Nanobody variants against a DUF86 domain-containing protein

The starting design was a 126-residue nanobody modelled against a largely helical surface of a DUF86 domain-containing protein from the Rhizobium/Agrobacterium group.

Target sequence: MSRDLERLLDSLDQMRELALEVDGFLEGITADRFRRDRLTQRAVGMNLVLLGETVSEILKRFPDFAADHPDIAWRELLDLRHHIVAEFATIDPAALWTAATRTIPQLLSQLSMLRQIRAQGE

Starting nanobody: EVQLLESGGGEVQPGGSLRLSCAASGFSISKAATSWYRQAPGKQREWVSTIYSTGLIFYAESVKGRFTISRDNAKNTLYLQMSSLRAEDTAVYYCAAGKGSGVYVDEYGFRYYFYWGQGTLVTVKP

Backbone model:
């Protein structure tokens, strides 16, 4: 039980760190530049894949936790990983851009609220 | 009360086009994942397309390049523009909306709580 809680918290921390890295990759980058910037596209794509893997682990090990937090975009993150892997070289950079500029900030906000609720509870 | 009401189905010739609408009430589609599914006679319901609150969009492989999902947040309405229709596109089309706690179990064992419309029939005739 104590080890399971540690694994969950580590996975949530990993999600936050991967999301923050994406935000950092896009510092000073416009949508038009991103469309032409294969290196940044690859960096964003890899972090989104890792994020989806982390989500997959949480869903398998802690399904009750995931069910209790339906505002977190579990399914969107899984679907995004699936499409990045399946479509690989043909994924539309606009999808990566939307994920990085919409999905990721939403996730960071949701994770921040989760940490705030836990702090208020103890 | 969440309600979803599909419209726009009908008969169409092969190669033709149709636009389906799904009017939503009881929630804002701008804040939810909304999807189209379809079910042909004697077949299981299959996923067609999803648009997430973020604007992220995915399509089933069988409809890519022919179908376009969209939404009008001011009208709280989800759309499916279908073109180059084929006989295998004949089905009852359903819209669905949901958040993470659900009644649908996917390949990862995750349950979704989905609201479903009553469906609209699309028939592609020879």
């Amino acid at each position: 039980m104590s080890r399971d809680l540690e694994r969950l918290l580590d996975s949530l921390d990993q999600m936050r760190e991967l999301a923050l890295e994406v935000d950092g990759f896009l510092e000073g980058i416009t949508a038009d530049r991103f469309r032409r910037d294969r290196l940044t596209q690859r960096a964003v794509g890899m972090n989104l894949v890792l994020l989806g893997e982390t989500v997959s682990e949480i869903l398998k090990r802690f399904p009750d936790f995931a069910a209790d937090h339906p505002d977190i975009a579990w399914r969107e993150l899984l679907d995004l990983r699936h499409h990045i892997v399946a479509e690989f070289a043909t994924i539309d950079p606009a999808a990566l851009w939307t994920a990085a500029t919409r999905t990721i900030p939403q996730l960071l906000s949701q994770l921040s609220m989760l940490r705030q609720i836990r702090a208020q509870g103890e | 009360e969440v309600q979803l009401l599909e419209s726009g189905g009908g008969e169409v010739q092969p190669g033709g086009s149709l636009r389906l609408s799904c009017a939503a009430s009881g929630f804002s589609i701008s804040k939810a994942a909304t999807s189209w599914y379809r079910q042909a006679p004697g077949k299981q319901r299959e996923w067609v397309s999803t648009i997430y609150s973020t604007g992220l969009i995915f399509y089933a492989e069988s409809v890519k390049g022919r179908f376009t999902i969209s939404r009008d947040n001011a009208k709280n309405t989800l759309y499916l523009q279908m073109s180059s229709l084929r006989a295998e596109d004949t089905a009852v089309y359903y819209c669905a909306a949901g958040k993470g706690s659900g009644v649908y179990v996917d390949e990862y064992g995750f349950r979704y709580y989905f609201y479903w419309g009553q469906g609209t029939l699309v028939t592609v005739k020879p």

In the binder's CDR2, Y52, T54 and L56 gathered around target E76, while F58 lay against target L80 and H83. From CDR3, F110 reached target L59 and Y112 met target R75, and framework K64 formed a salt bridge with target E87. Numbering is sequential along each chain, not by an antibody scheme. All structures and outcomes here came from computational prediction, and none was measured.

Candidate 1. The binder substitutions were G to P at position 100, D to S at 106 and F to P at 110. G100 had no steady contact, D106 grazed target R75 and F110 rested on target L59. The predicted grip neither tightened nor loosened appreciably, and the start remained the current lead. None of the new residues held a contact, and the pose shifted, perhaps offsetting the lost packing.

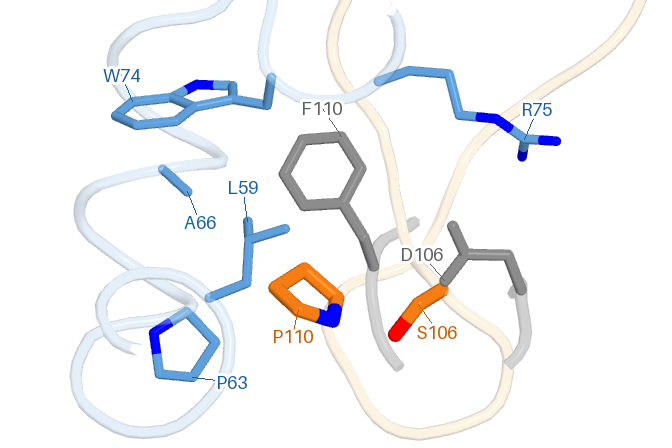
F to P at 110 and D to S at 106 near target L59 and R75, with old side chains gray, new ones orange and target residues blue. Each close-up shows one of several predicted models, with close polar atoms joined by dashes; only those that persist from model to model count as bonds in the text.

Candidate 2. F to T at position 58 came with Y to D at 112. F58 had touched target L80 and H83, and Y112 had hydrogen-bonded to target R75. The pair rendered the binder far less potent in predicted binding. No reliable pose emerged; losing either aromatic ring could have cost packing.

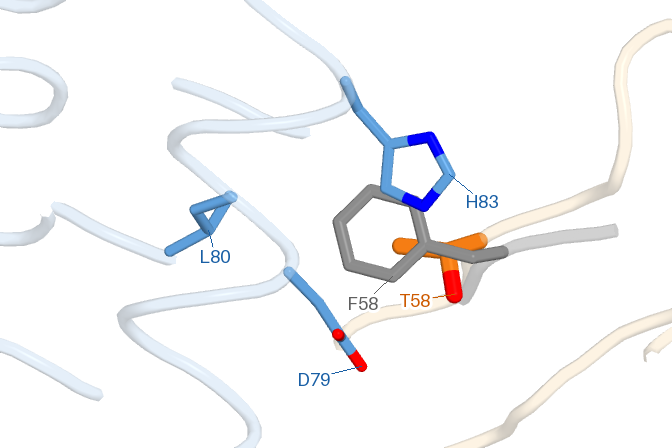
F to T at 58, beside target D79, L80 and H83.

Candidate 3. T to Y at position 54 accompanied F to H at 58. T54 had hydrogen-bonded to target E76 and touched R102 and T103, while F58 met target L80 and H83. There was reason to expect much weaker binding. The binder could not be placed confidently. Tyrosine may have been too bulky, or histidine too polar.

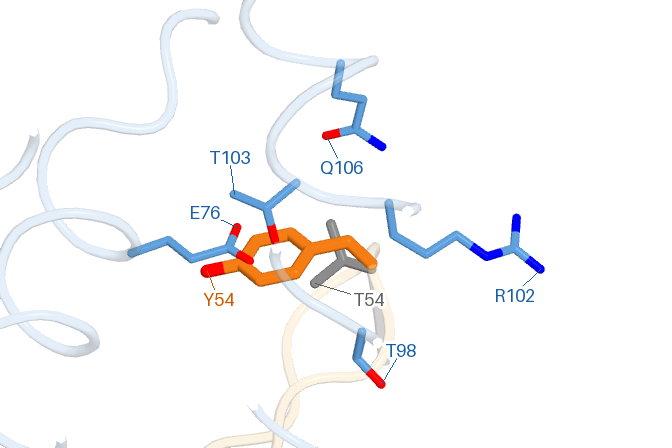
T to Y at 54, laid onto the current lead's pose near target E76, R102 and T103.

Candidate 4. S to P at position 53 joined L to R at 56. S53 had brushed target Q106, and L56 had nestled against target E76, A95 and T98. Predicted binding strength was far lower than for the current lead. The pose was uncertain. Proline may have distorted CDR2, or arginine may have fitted poorly despite the nearby acid.

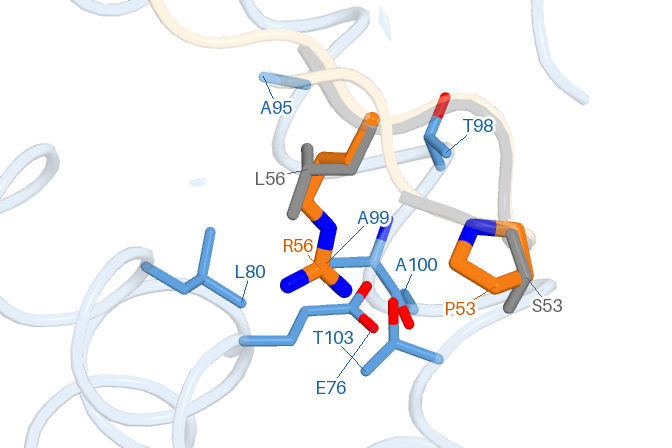
L to R at 56 and S to P at 53, overlaid on the current lead's pose near target E76, A95 and T98.

Candidate 5. F to L at position 58 was paired with Y to D at 112, replacing the rings at target L80 and H83 and at target R75, respectively. The modelled grip tightened, and this became the current lead. L58 packed against target H83, D112 formed a salt bridge with target R75, and binder F110 also gained contact with that arginine. Candidate 2 differed only in having threonine at 58, suggesting that this position needed a larger, more hydrophobic side chain than threonine. Neither substitution's share of the gain over the start was isolated.

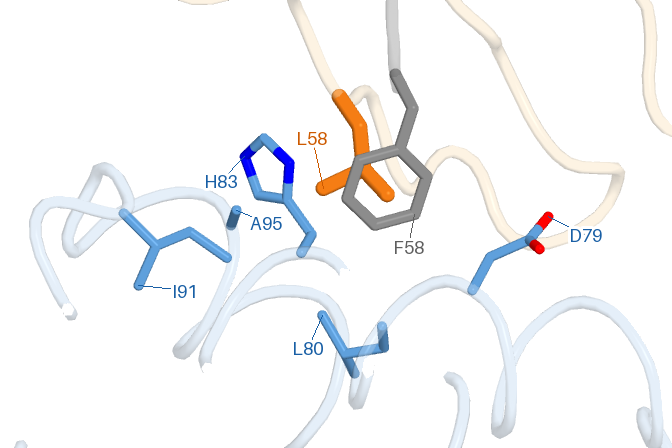
F to L at 58, with target D79, L80 and H83.

Candidate 6. This combined L to R at position 56, V to N at 103 and D to Q at 112. L56 had contacted target E76, L80, A95 and T98, V103 target L59, and D112 target R75. The changes rendered the binder much less potent in modelled binding. No dependable pose resulted. Two nonpolar contacts had turned polar and a salt bridge had lost its acid, any of which could have mattered.

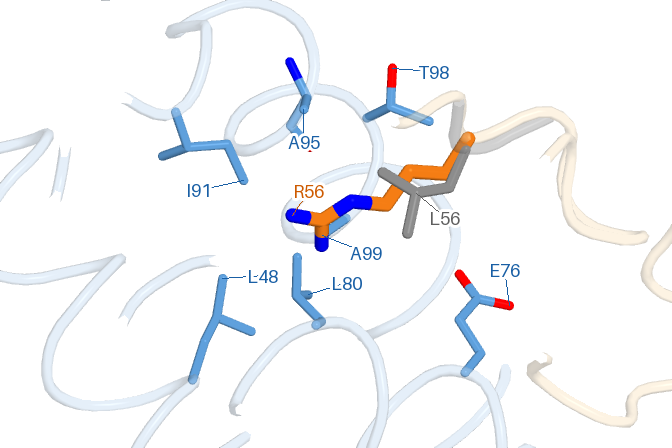
L to R at 56, placed on the current lead's pose among target E76, L80, A95 and T98.

Candidate 7. Y to V at position 52 came with L to K at 56. Y52 had lain against target E76 and D79, hydrogen-bonding to the latter, and L56 had also bordered E76. Binding was expected to be far weaker. Placement was unresolved, but valine could not supply that hydrogen bond, and lysine probably suited leucine's site poorly.

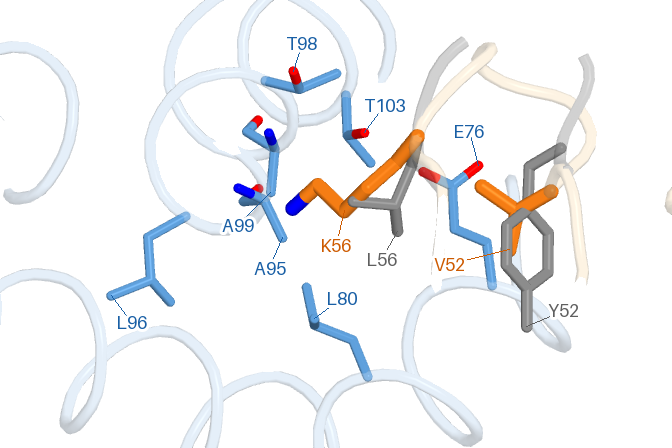
L to K at 56 and Y to V at 52, superposed on the current lead's pose near target E76, L80 and T98.

Candidate 8. Y to V at position 52 was combined with F to L at 114. Y52 had engaged target E76 and D79, whereas F114 only skimmed target R75. Computed binding strength fell far below that of the current lead, with no trustworthy pose. Given how little F114 touched, losing the tyrosine seemed the likelier cause.

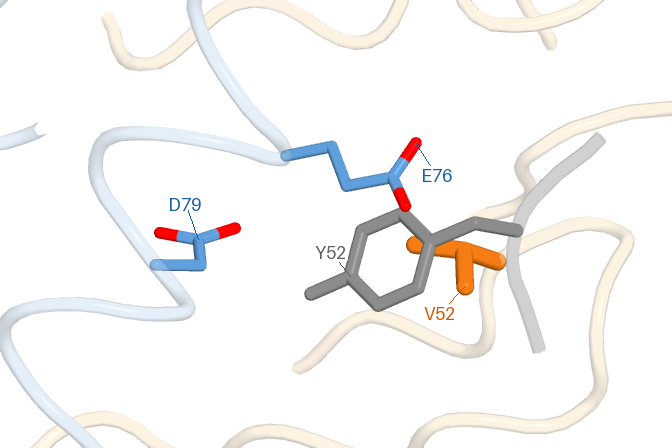
Y to V at 52, beside target E76 and D79.

Candidate 9. The substitutions were L to I at position 56, which had touched target E76, L80, A95 and T98, and L to R at 58, which had touched target H83. The predicted grip loosened sharply, and the pose was unreliable. A long, charged side chain at 58 plausibly spoiled the packing, although isoleucine could have contributed.

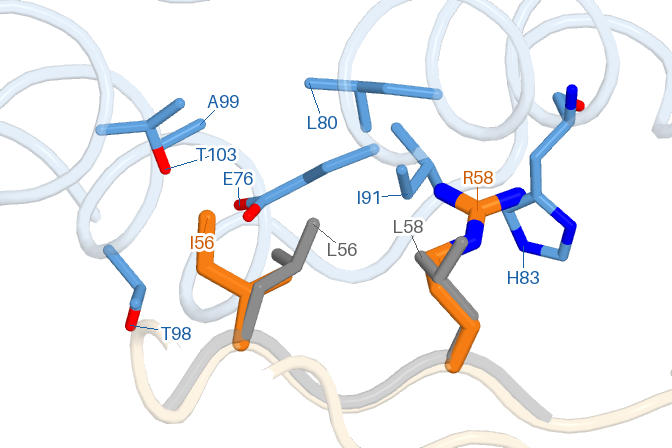
L to R at 58 and L to I at 56, laid onto the current lead's pose near target E76, L80 and H83.

Candidate 10. This carried T to H at position 54, F to L at 110 and D to W at 112. T54 had hydrogen-bonded to target E76, F110 had covered target R75, L78 and D79, and D112 had paired with R75. Together they rendered the binder far less potent in predicted binding. Without a credible pose, crowding at 54, reduced packing and the lost salt bridge all remained possible causes.

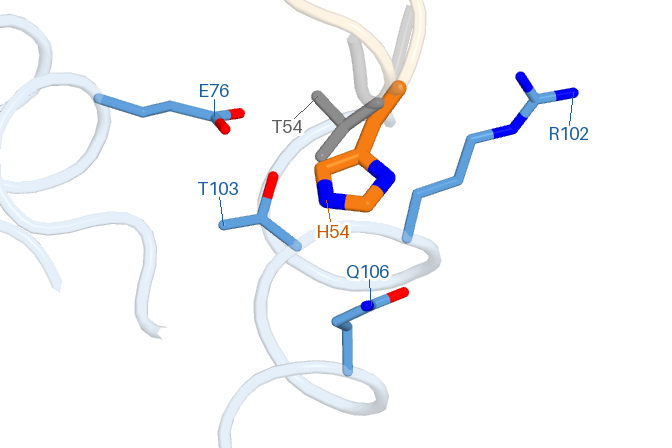
T to H at 54, with target E76, R102, T103 and Q106.

Candidate 11. Y to T at position 52 accompanied F to K at 114. Y52 had met target E76 and D79, and F114 had grazed target R75. There was reason to expect much weaker binding. No clear pose was found. Threonine was probably too short to replace tyrosine, and lysine may have been repelled by target R75.

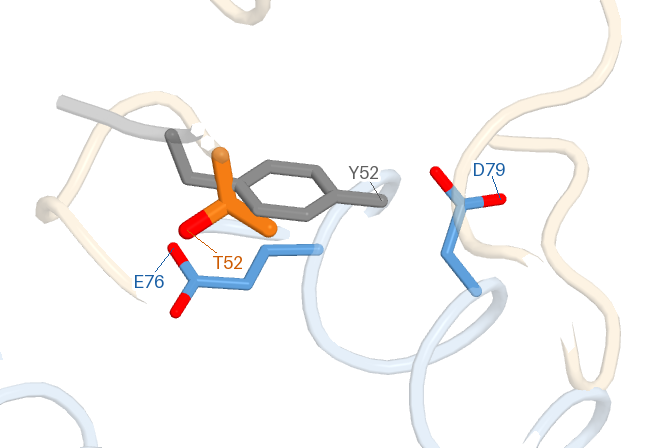
Y to T at 52, overlaid on the current lead's pose beside target E76 and D79.

Candidate 12. Y to F at position 52, T to P at 54 and D to Q at 112 replaced the polar partners of target D79, E76 and R75, respectively. Modelled binding strength was far lower than for the current lead. The pose was uncertain, but removing two hydroxyls and a charge likely undid those pairings.

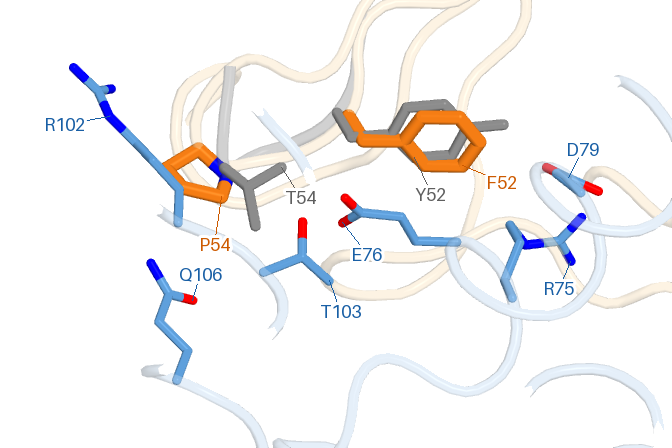
T to P at 54 and Y to F at 52, placed on the current lead's pose near target R75, E76 and D79.

Candidate 13. Y to A at position 52 joined L to H at 56. Both old residues had pressed against target E76, with Y52 also bonding to target D79. The computed grip loosened greatly, leaving no convincing placement. Alanine presumably left a gap, and histidine may have been too large or polar.

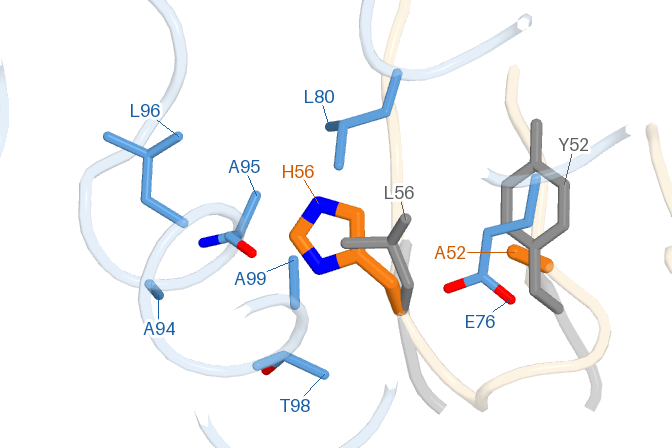
L to H at 56 and Y to A at 52, superposed on the current lead's pose near target E76, A95 and T98.

Candidate 14. Y to I at position 52 came with D to M at 112. Y52 had bonded to target D79, and D112 to target R75. The pair was predicted to render the binder much less potent at binding. No reliable pose emerged, possibly because neither nonpolar replacement could maintain those interactions.

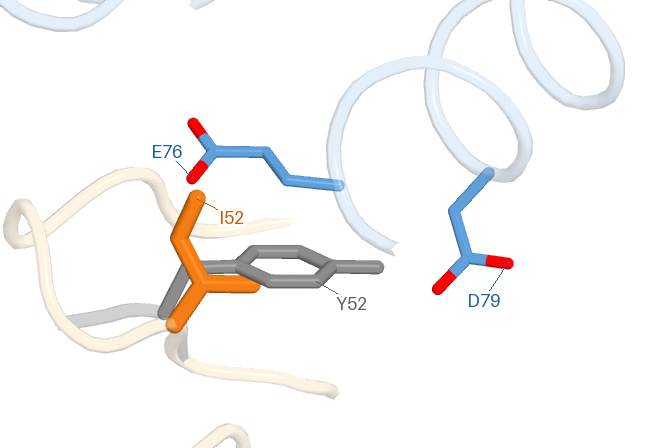
Y to I at 52, laid onto the current lead's pose beside target E76 and D79.

Candidate 15. CDR3 received R to S at position 111, D to Y at 112 and F to D at 114. R111 had lacked a steady contact, D112 had formed the salt bridge with target R75, and F114 had brushed that arginine. There was reason to expect stronger binding, and this became the current lead. S111 hydrogen-bonded to target R75 and D79, Y112 made a backbone hydrogen bond with R75, and D114 had no stable partner. Binder E61 and G109 gained hydrogen bonds to target T90 and H82, respectively, while binder F110 left target R75 and L78. Removing a positive charge near target R75 may have helped the loop resettle, though no substitution was isolated.

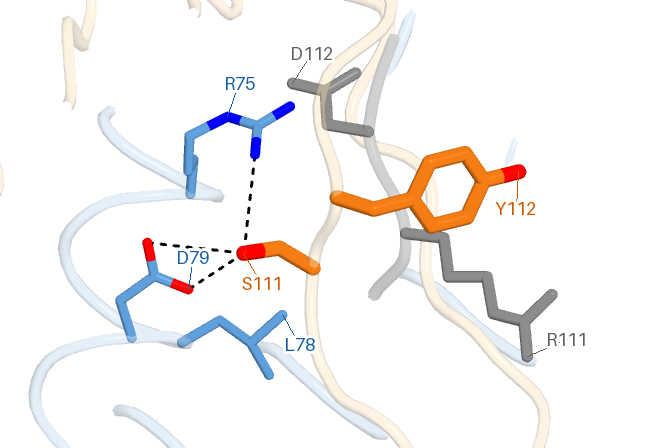
R to S at 111 and D to Y at 112, with target R75, L78 and D79.

Candidate 16. T to E at position 54 was paired with S to E at 111. T54 had hydrogen-bonded to target E76 and R102, and S111 to target R75 and D79. Predicted binding strength dropped far below that of the current lead. The pose was unresolved, but repulsion from target E76 and D79 was a reasonable explanation.

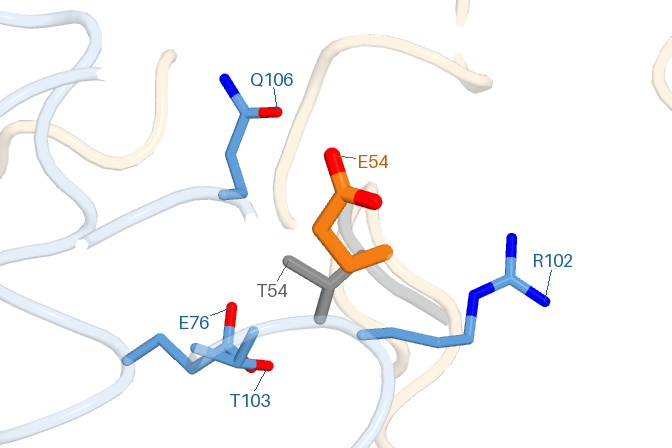
T to E at 54, near target E76, R102 and T103.

Candidate 17. L to V at position 56 accompanied V to F at 103. L56 had touched target E76, L80, A95 and T98, and V103 target L59 and R75. The predicted grip tightened, making this the current lead. V56 sat against target E76, T98 and A99, and F103 against target L59. Binder A33, L58 and F110 gained packing with target R75, D79 and S56, respectively, while contacts with target H82 and a backbone bond with R102 disappeared. Resizing two hydrophobic side chains may have improved the overall fit.

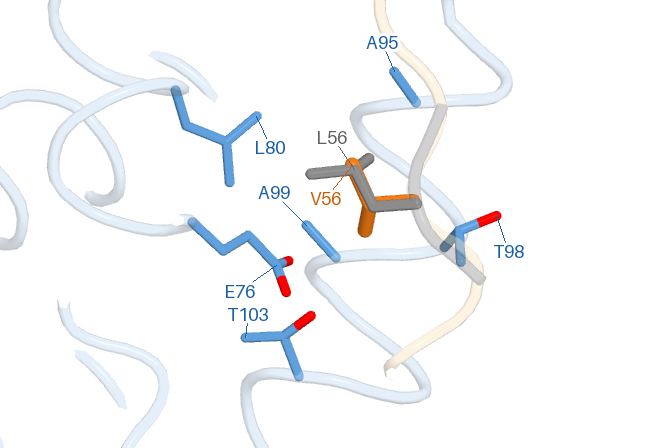
L to V at 56, among target E76, T98 and A99.

Candidate 18. This combined G to A at position 98, S to G at 101 and F to P at 110. G98 had grazed target R75, S101 had skimmed target A66, A67 and P70, and F110 had packed against target S56, L59, K60 and L78. The changes rendered the binder far less potent in predicted binding. A98 and P110 held no steady contacts, and G101 only brushed target A67 and P70. Binder A33 lost its packing and D114 its salt bridge with target R75, and Y112 lost its hydrogen bond to target D79. Proline at 110 had been tolerated in candidate 1, so the ring may have mattered more once it packed more widely, or the other substitutions disturbed the loop.

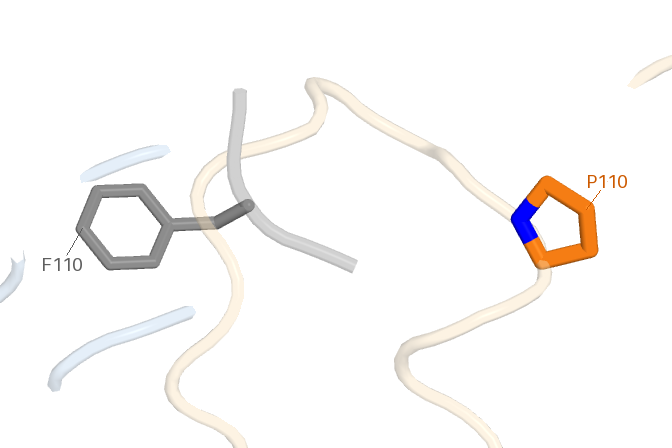
F to P at 110, with the old binder laid onto the new pose and no target residue close enough to draw.

The best design overall was candidate 17, with a confidently modelled interface and predicted binding far stronger than the start's. It differed from the start in carrying V56, L58, F103, S111 and D114.

Final nanobody: EVQLLESGGGEVQPGGSLRLSCAASGFSISKAATSWYRQAPGKQREWVSTIYSTGVILYAESVKGRFTISRDNAKNTLYLQMSSLRAEDTAVYYCAAGKGSGFYVDEYGFSYYDYWGQGTLVTVKP

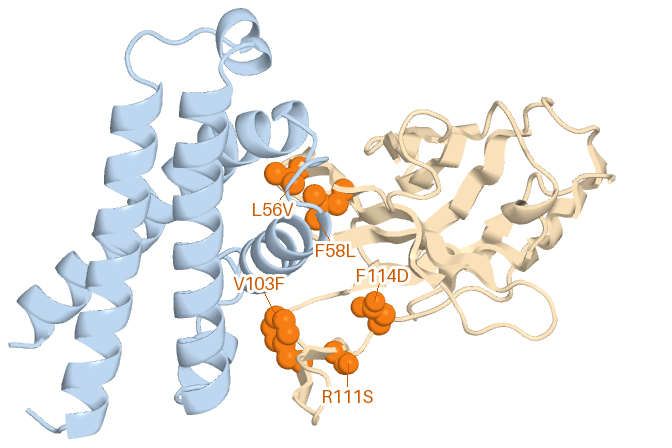
The whole final complex, with the target pale blue, the binder pale orange and side chains that differ from the start as orange spheres.

The predictions favored polar partners for target R75, E76 and D79, flanked by hydrophobic packing. Binder tyrosines at 52 and 112 lay against target R75 and hydrogen-bonded to D79, a small hydroxyl-bearing residue at 54 bonded to target E76 and T103, and an aspartate at 114 paired with target R75. Around them, the preferred binder residues were a compact aliphatic at 56, leucine at 58 against target H83, and phenylalanines at 103 and 110 against target L59, with serine at 111.

The predictions disfavored variants that replaced binder Y52, put bulky residues or proline at 54, placed acids at 54 and 111, or brought polar or positive side chains to 56 or 58. Proline at 110 was also risky once the phenylalanine there was well packed. Because every candidate carried several substitutions, most of these preferences were inferred from combinations.